The binder covered a mostly helical surface of an EthD domain-containing protein from leotiomyceta, where aromatic and aliphatic side chains from helices and neighboring strands lay among polar and acidic groups. The starting design was a 73-residue minibinder with three helices.

Target sequence: MTFIAVAFETRQPSLSIADFTDYYDNVHVPIIKAATGSAFPQSHTRYYLKRKSSDPTHPDHALPLAFLGDAQDFDYDAIVFLTFASEAHFNEFQAKYGDPEVAAKIGASADKFILQTKLRVVGVQSPHTTTA

Starting binder sequence: SENSPELKKLIEVAKEFSEELDEILKDKGFKGIDFYKIFLRHYKLLKEQDPNLDIEKAKETIKKIIMKAMFSV

Predicted starting complex, target first:
Amino acid sequence: MTFIAVAFETRQPSLSIADFTDYYDNVHVPIIKAATGSAFPQSHTRYYLKRKSSDPTHPDHALPLAFLGDAQDFDYDAIVFLTFASEAHFNEFQAKYGDPEVAAKIGASADKFILQTKLRVVGVQSPHTTTA
Amino acid sequence: SENSPELKKLIEVAKEFSEELDEILKDKGFKGIDFYKIFLRHYKLLKEQDPNLDIEKAKETIKKIIMKAMFSV
């Protein structure tokens, strides 16, 4: 049975949304993939929050496009879905982080672009889907 | 010696680390991760960098490293 983890990632305050997105897509994920090899998830899917028009005086403080609820309640920049073939696959992935060189490399990369104190990760059920 | 107080303390702390991580993660579906071995590997590297490293401080440092990296996805 597939095993799915969902992460809520907040960018480092010094990064623009564009730089955060670029680093995640083009630097961080490749580092994880190289470091974990065959244990890498079946998919690593990033959903970046849409933003309202920028405040000209604070261009990187653009609020999330919140249809309902306070914009401040959506204080993350990405929602990330990691899909594993099984719980065992997820455990293999996590076990790679036990290698000190892997842990150091991935941790150092994360420090460049995400605010670790706000990081949240949760497991979800396999998707329940209704199609049109 | 083979039964040095330092070796006995290391084994004790590695077991405590493994038990603590297993307990934290048991309800989250994590299985088959050998945190005892992970602790020893990390400790060896930290000790090489700082021979006067306090082992209880090392345990907390390694826990931070693992938890930080493990969820840096």

All structures and effects described here were computed, and none was confirmed by experiment. Each candidate carried mutations in the binder and was compared with the reference, the best design up to that point.

The first candidate carried V73F at the binder's C-terminus, where valine touched target Leu82 and Phe93 and hydrogen-bonded through its backbone to target Tyr24 and His44. The mutation was predicted to stabilize the complex and was kept. Phenylalanine additionally reached target Gln94 and Val121, suggesting that it filled this largely hydrophobic site better. That apparently outweighed losing the bond to Tyr24 and the contacts of binder Lys68 and Ser72 with target Gln116.

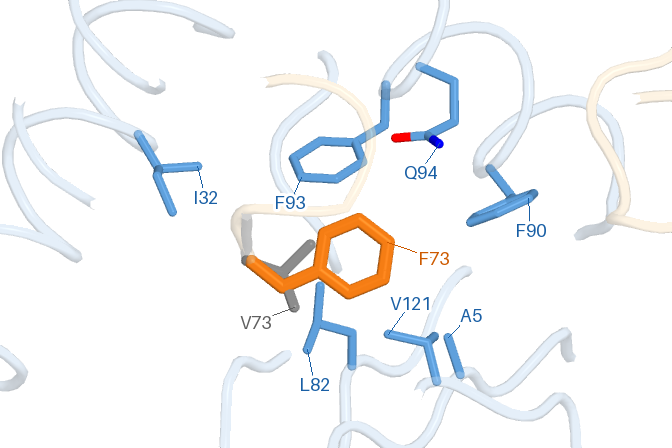
V73F is shown near target Leu82, Phe93, Gln94 and Val121, with the old side chain gray, the new one orange and target residues blue. Here and below, any dashes link polar atoms that lie close in one sampled model; the text goes by what most predictions agree on, which may be fewer bonds.

K31A, K68E and F73A came next. The backbone of binder Lys31 had bonded to target Asn91, Lys68 in helix 3 had formed a salt bridge with target Asp111, and binder Phe73 had occupied the hydrophobic site. This candidate was expected to be a far weaker binder. It could not be placed reliably on the target. Loss of the ring and repulsion from Asp111 were both plausible causes, but could not be separated.

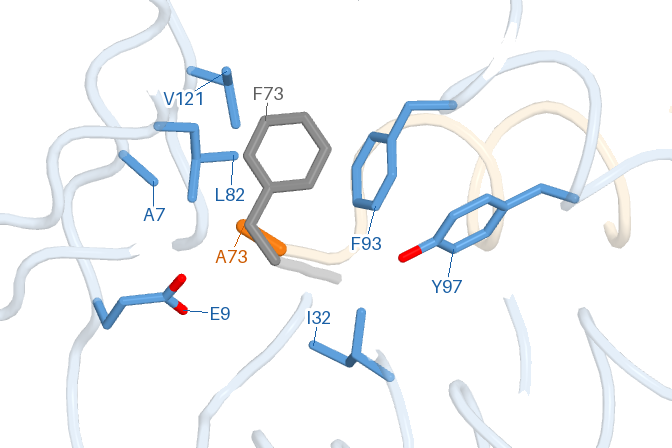
F73A is shown among target Ile32, Leu82, Phe93, Tyr97 and Val121.

E16K reversed a charge in binder helix 1, at a glutamate with no lasting target contact. Predicted stability was essentially unchanged, and the reference stayed. The lysine also remained clear of the target.

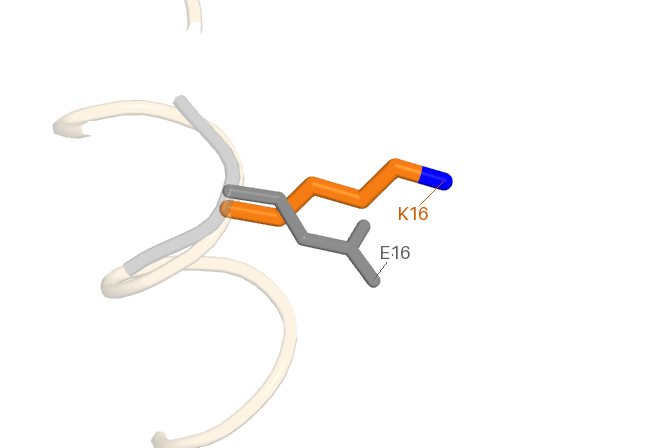
E16K is shown with no target residue close enough to draw.

K68G removed the binder side chain that lay against target Gly107 and paired with target Asp111. The complex was predicted to be destabilized, so lysine was retained. No dependable bound arrangement emerged. Losing the salt bridge was a likely reason, and glycine's flexibility may also have loosened helix 3.

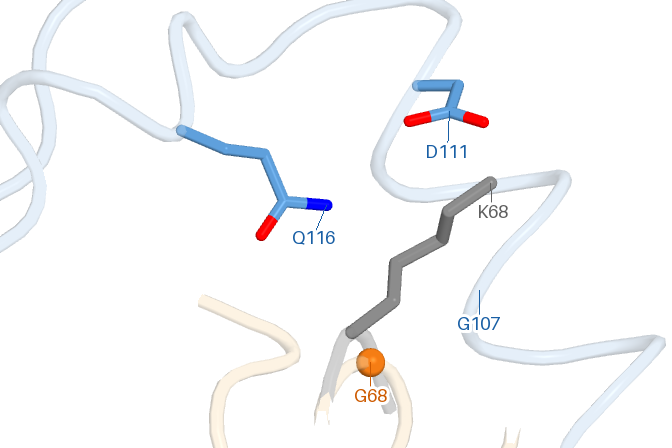
K68G is laid onto the earlier design's pose beside target Gly107, Asp111 and Gln116.

Another candidate combined K31E, R41L and F73L. In the reference, binder Lys31 bonded to target Asn91, Arg41 in helix 2 rested on target Pro100, and the terminal ring touched target Leu82, Phe93, Gln94 and Val121. A weaker binder was expected, and the set was dropped. Its position on the target was uncertain. Leucine may have replaced the ring poorly, although removing positive charges near acidic target residues could also have mattered.

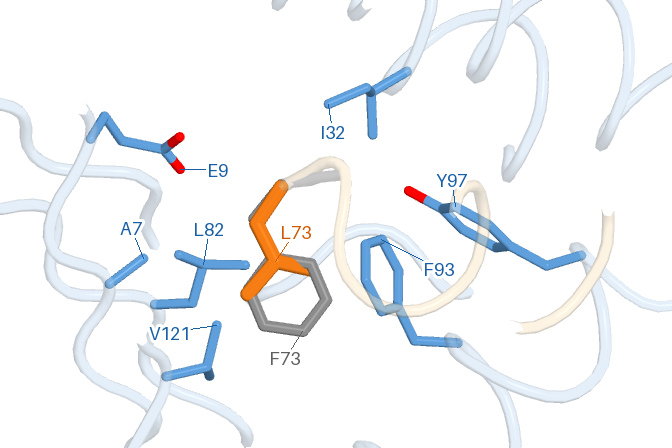
F73L is shown with target Ile32, Leu82, Phe93, Tyr97 and Val121.

F35W enlarged an aromatic residue in binder helix 2 that did not consistently touch the target. It was predicted to stabilize the complex and entered the reference. Tryptophan made no steady contact either, but binder Lys31 gained a salt bridge with target Glu87, binder Ile33 met target Ala95, and binder Phe73 reached target Phe90. The larger ring may have adjusted the binder's own packing and thereby repositioned these loop residues.

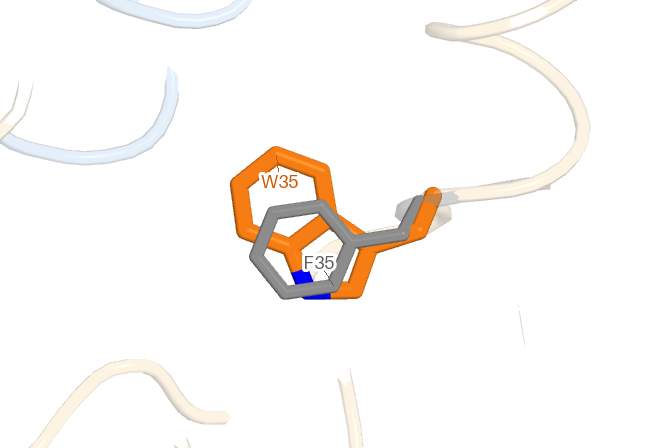
F35W is shown in the binder, with no target residue within drawing range.

I11K, F30V and I38V were then introduced together. Binder Ile11 lay outside the interface, Phe30 in the binder's loop touched target Gln94, and Ile38 in helix 2 sat against target Gly98. The result was expected to be a stronger binder, and all three were carried forward. Both valines preserved their predecessors' contacts, the lysine found no partner, and binder Phe73 lost target Phe90. These contacts did not explain the gain.

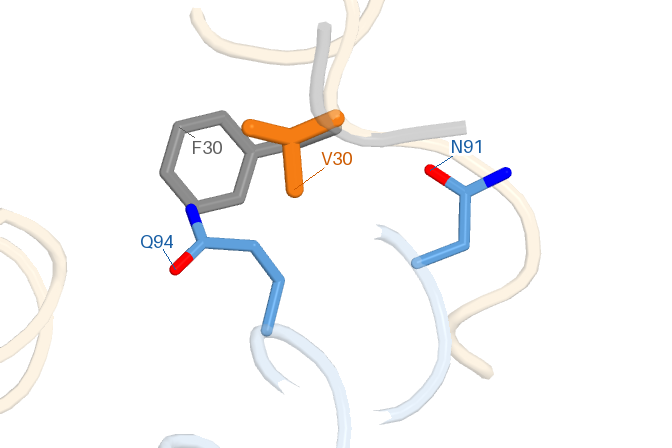
F30V is shown next to target Asn91 and Gln94.

R41K replaced a binder arginine that by then formed a salt bridge with target Asp99 and touched target Pro100. The prediction was for about equal stability, so the mutation was not adopted. Lysine reproduced both interactions, suggesting that either positive side chain could serve.

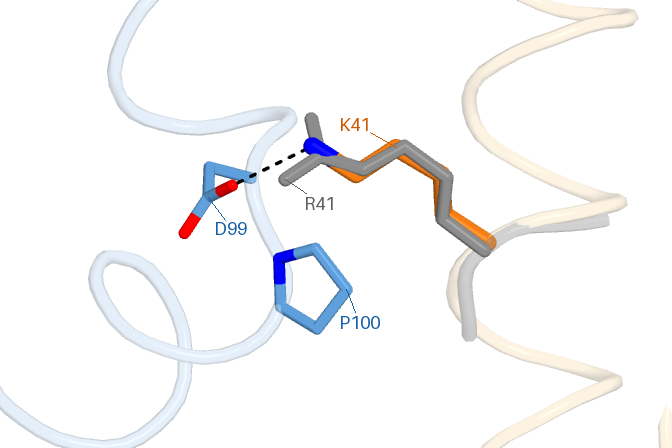
R41K is shown beside target Asp99 and Pro100.

H42L altered the neighboring binder histidine, which hydrogen-bonded to the backbone of target Gly98 and leaned on target Pro100. It was predicted to destabilize the complex greatly and was discarded. Leucine still met the proline, but its side chain could not supply the hydrogen bond. Binder Ile33, Leu45 and Lys68 also lost contact with target Gln94, Pro100 and Gly107, respectively, despite some gains elsewhere. The histidine's bond probably helped hold helix 2 in register.

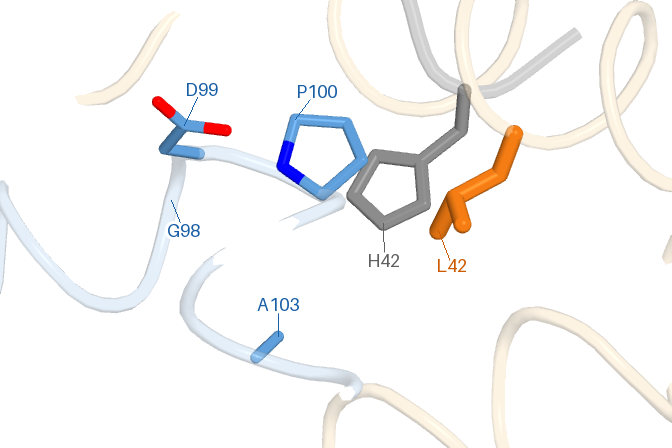
H42L is shown against target Gly98, Asp99, Pro100 and Ala103.

The next candidate joined E23K and D27E with R41K. Neither acidic residue in binder helix 1 had a regular target partner, while the arginine engaged target Asp99 and Pro100. Stronger binding was expected, and this became the reference. Binder Lys41 kept the arginine's contacts, positions 23 and 27 stayed off the target, and binder Phe73 regained target Phe90. Since R41K alone had been neutral, the helix 1 mutations or the combination probably mattered, perhaps through a more positive overall charge.

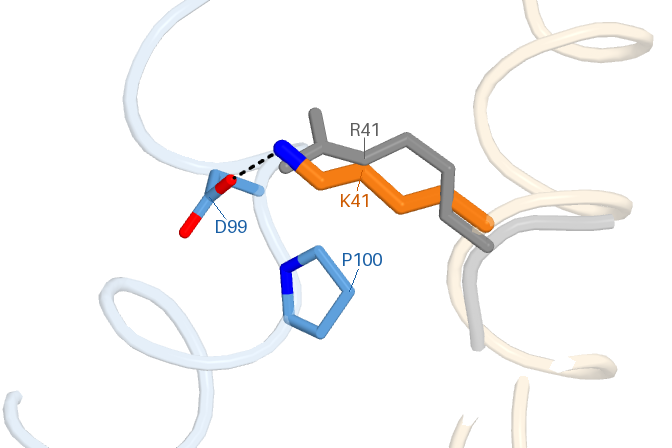
R41K, one of this candidate's mutations, is shown with target Asp99 and Pro100.

E48K changed a glutamate in binder helix 2 that lay outside the interface. Predicted binding stayed about level, and glutamate was retained. Lysine gained no target contact, so added positive charge did not appear sufficient in itself.

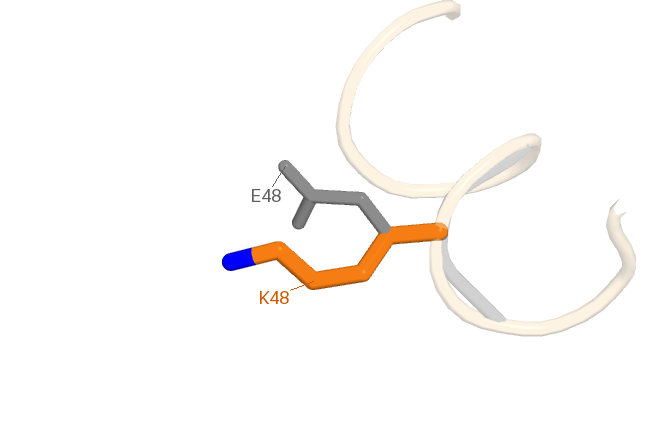
E48K is shown without target residues, as none lay near enough.

S72H changed the binder's penultimate residue, whose backbone bonded to target Tyr97. This candidate was expected to be a weaker binder and was set aside. Histidine kept that bond, touched target Ala110, Gln116 and Leu119, and hydrogen-bonded to Gln116. However, binder Lys68 lost target Gly107, and binder Phe73 lost its backbone bond to target Tyr24, which the reference had recovered. The bulkier residue may have won its contacts by displacing the terminus.

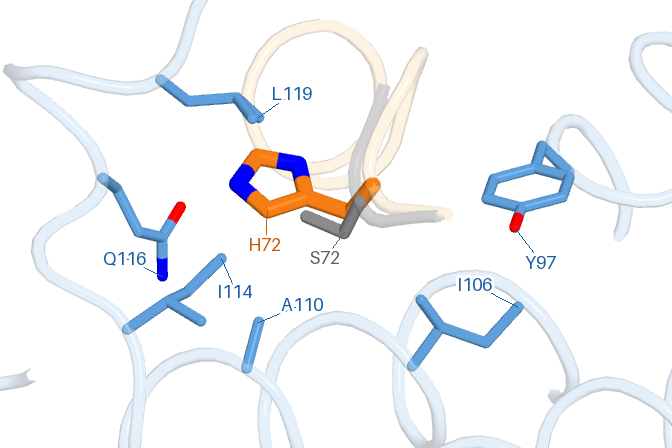
S72H is shown among target Tyr97, Ala110, Gln116 and Leu119.

L7M and D22T in binder helix 1 were tried with K59F in helix 3, all at positions without persistent target contacts. Together they left predicted stability much the same and were not kept. None of the new side chains engaged the target, although the bond from binder Phe73 to target Tyr24 disappeared. Losing that bond was therefore unlikely to explain the S72H result alone.

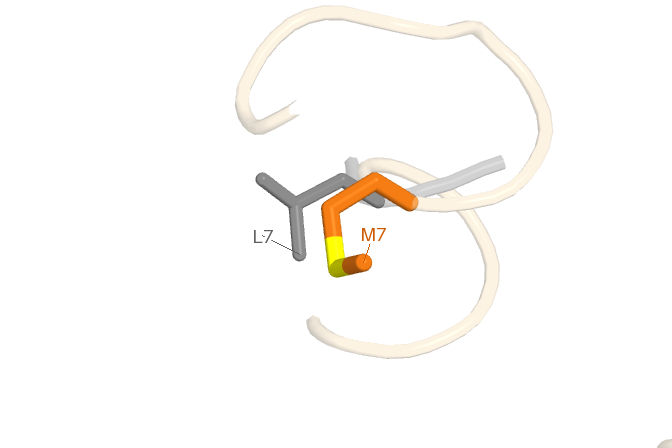
L7M is shown with no target residue nearby to draw.

L21M and L25M in binder helix 1 were combined with Q49K in helix 2, again replacing residues outside the interface. The set was predicted to stabilize the complex and became the reference. The new residues made no steady target contacts, leaving the improvement unexplained. Altered packing within the binder was one possibility.

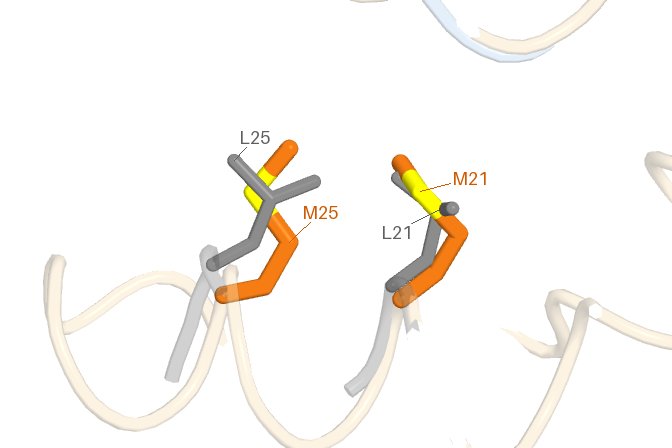
L21M and L25M are shown with no target residue in drawing range.

H42L, S72T and F73V were applied together. Binder His42 had bonded to target Gly98, and binder Ser72 to target Tyr97 and Gln116. The terminal ring had nestled among target Leu82, Phe90, Phe93, Gln94, Tyr97 and Val121. A much weaker binder was expected, and the reference stood. No bound geometry could be trusted. H42L had been very costly alone and may have accounted for much of this, with the smaller terminal side chain possibly adding to it.

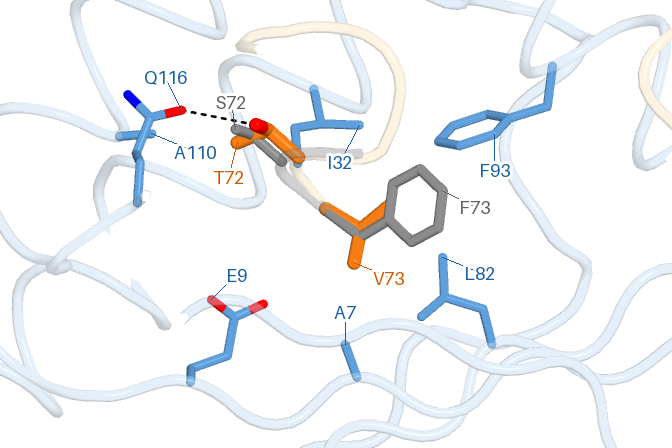
F73V and S72T are shown near target Leu82, Phe93, Ala110 and Gln116.

M70E replaced a methionine in binder helix 3 that lay against target Gln94 and Tyr97 and bonded to Gln94 through its backbone. A large destabilization was predicted, so methionine stayed. Glutamate hydrogen-bonded to Gln94 but lost the methionine's packing. Binder Phe71 gained target Val121, while binder Phe73 lost target Phe90. A carboxylate, which is costly to remove from water, probably suited this spot less well than a flexible nonpolar chain.

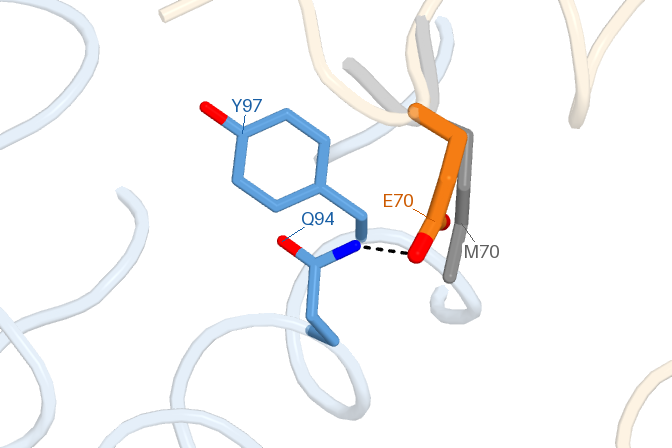
M70E is shown alongside target Gln94 and Tyr97.

A further candidate carried V30Q, A69I and F73L. Binder Val30 had touched target Gln94, binder Ala69 had touched target Ala103, and the terminal ring had filled the hydrophobic site. The combination was expected to bind far more weakly and was rejected. Glutamine kept the Gln94 contact, and isoleucine added target Tyr97, Ile106 and Gly107. Leucine kept the backbone bonds but packed only against target Leu82 and Phe93, while binder Lys68 stopped packing against target Gly107 and Asp111. Crowding at position 69 and an underfilled terminal site were plausible causes, though neither was isolated.

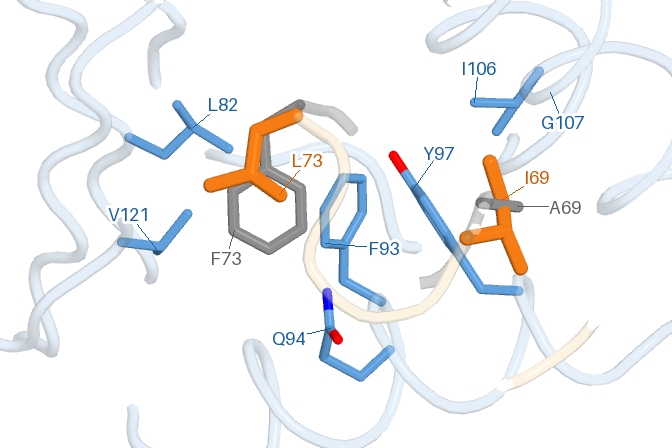
F73L and A69I are shown with target Leu82, Phe93, Tyr97, Ile106 and Gly107.

The best design overall was the reference established by L21M, L25M and Q49K, which also carried I11K, E23K, D27E, F30V, F35W, I38V, R41K and V73F. It was expected to be a far stronger binder than the start, and its interface was modelled with confidence.

Final binder sequence: SENSPELKKLKEVAKEFSEEMDKIMKEKGVKGIDWYKVFLKHYKLLKEKDPNLDIEKAKETIKKIIMKAMFSF

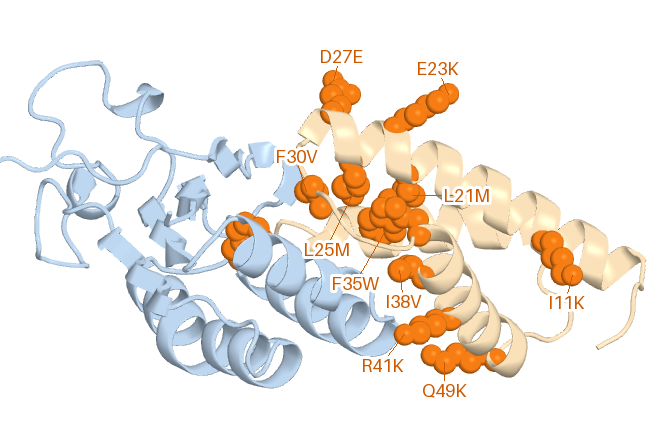
The whole final complex is shown with the target pale blue, the binder pale orange and side chains that differ from the start as orange spheres.

The predictions favored a binder anchored by its C-terminal segment and helix 2. At the terminus, they favored aromatic Phe73 in the site around target Leu82, Phe93 and Val121, nonpolar Met70 against target Gln94 and Tyr97, and positive Lys68 opposite target Asp111. In helix 2, His42 supplied a hydrogen bond to the backbone of target Gly98, while either lysine or arginine served at binder position 41 beside target Asp99 and Pro100. Binder Trp35 appeared to help indirectly, with Lys31 in the nearby loop pairing with target Glu87. Small residues were preferred at binder position 72 and, less certainly, 69. The changes to avoid were shrinking the terminal ring, placing a negative charge at position 70, removing the lysine at 68, giving up the hydrogen-bonding side chain at 42, and adding bulk beside the terminus merely to gain contacts.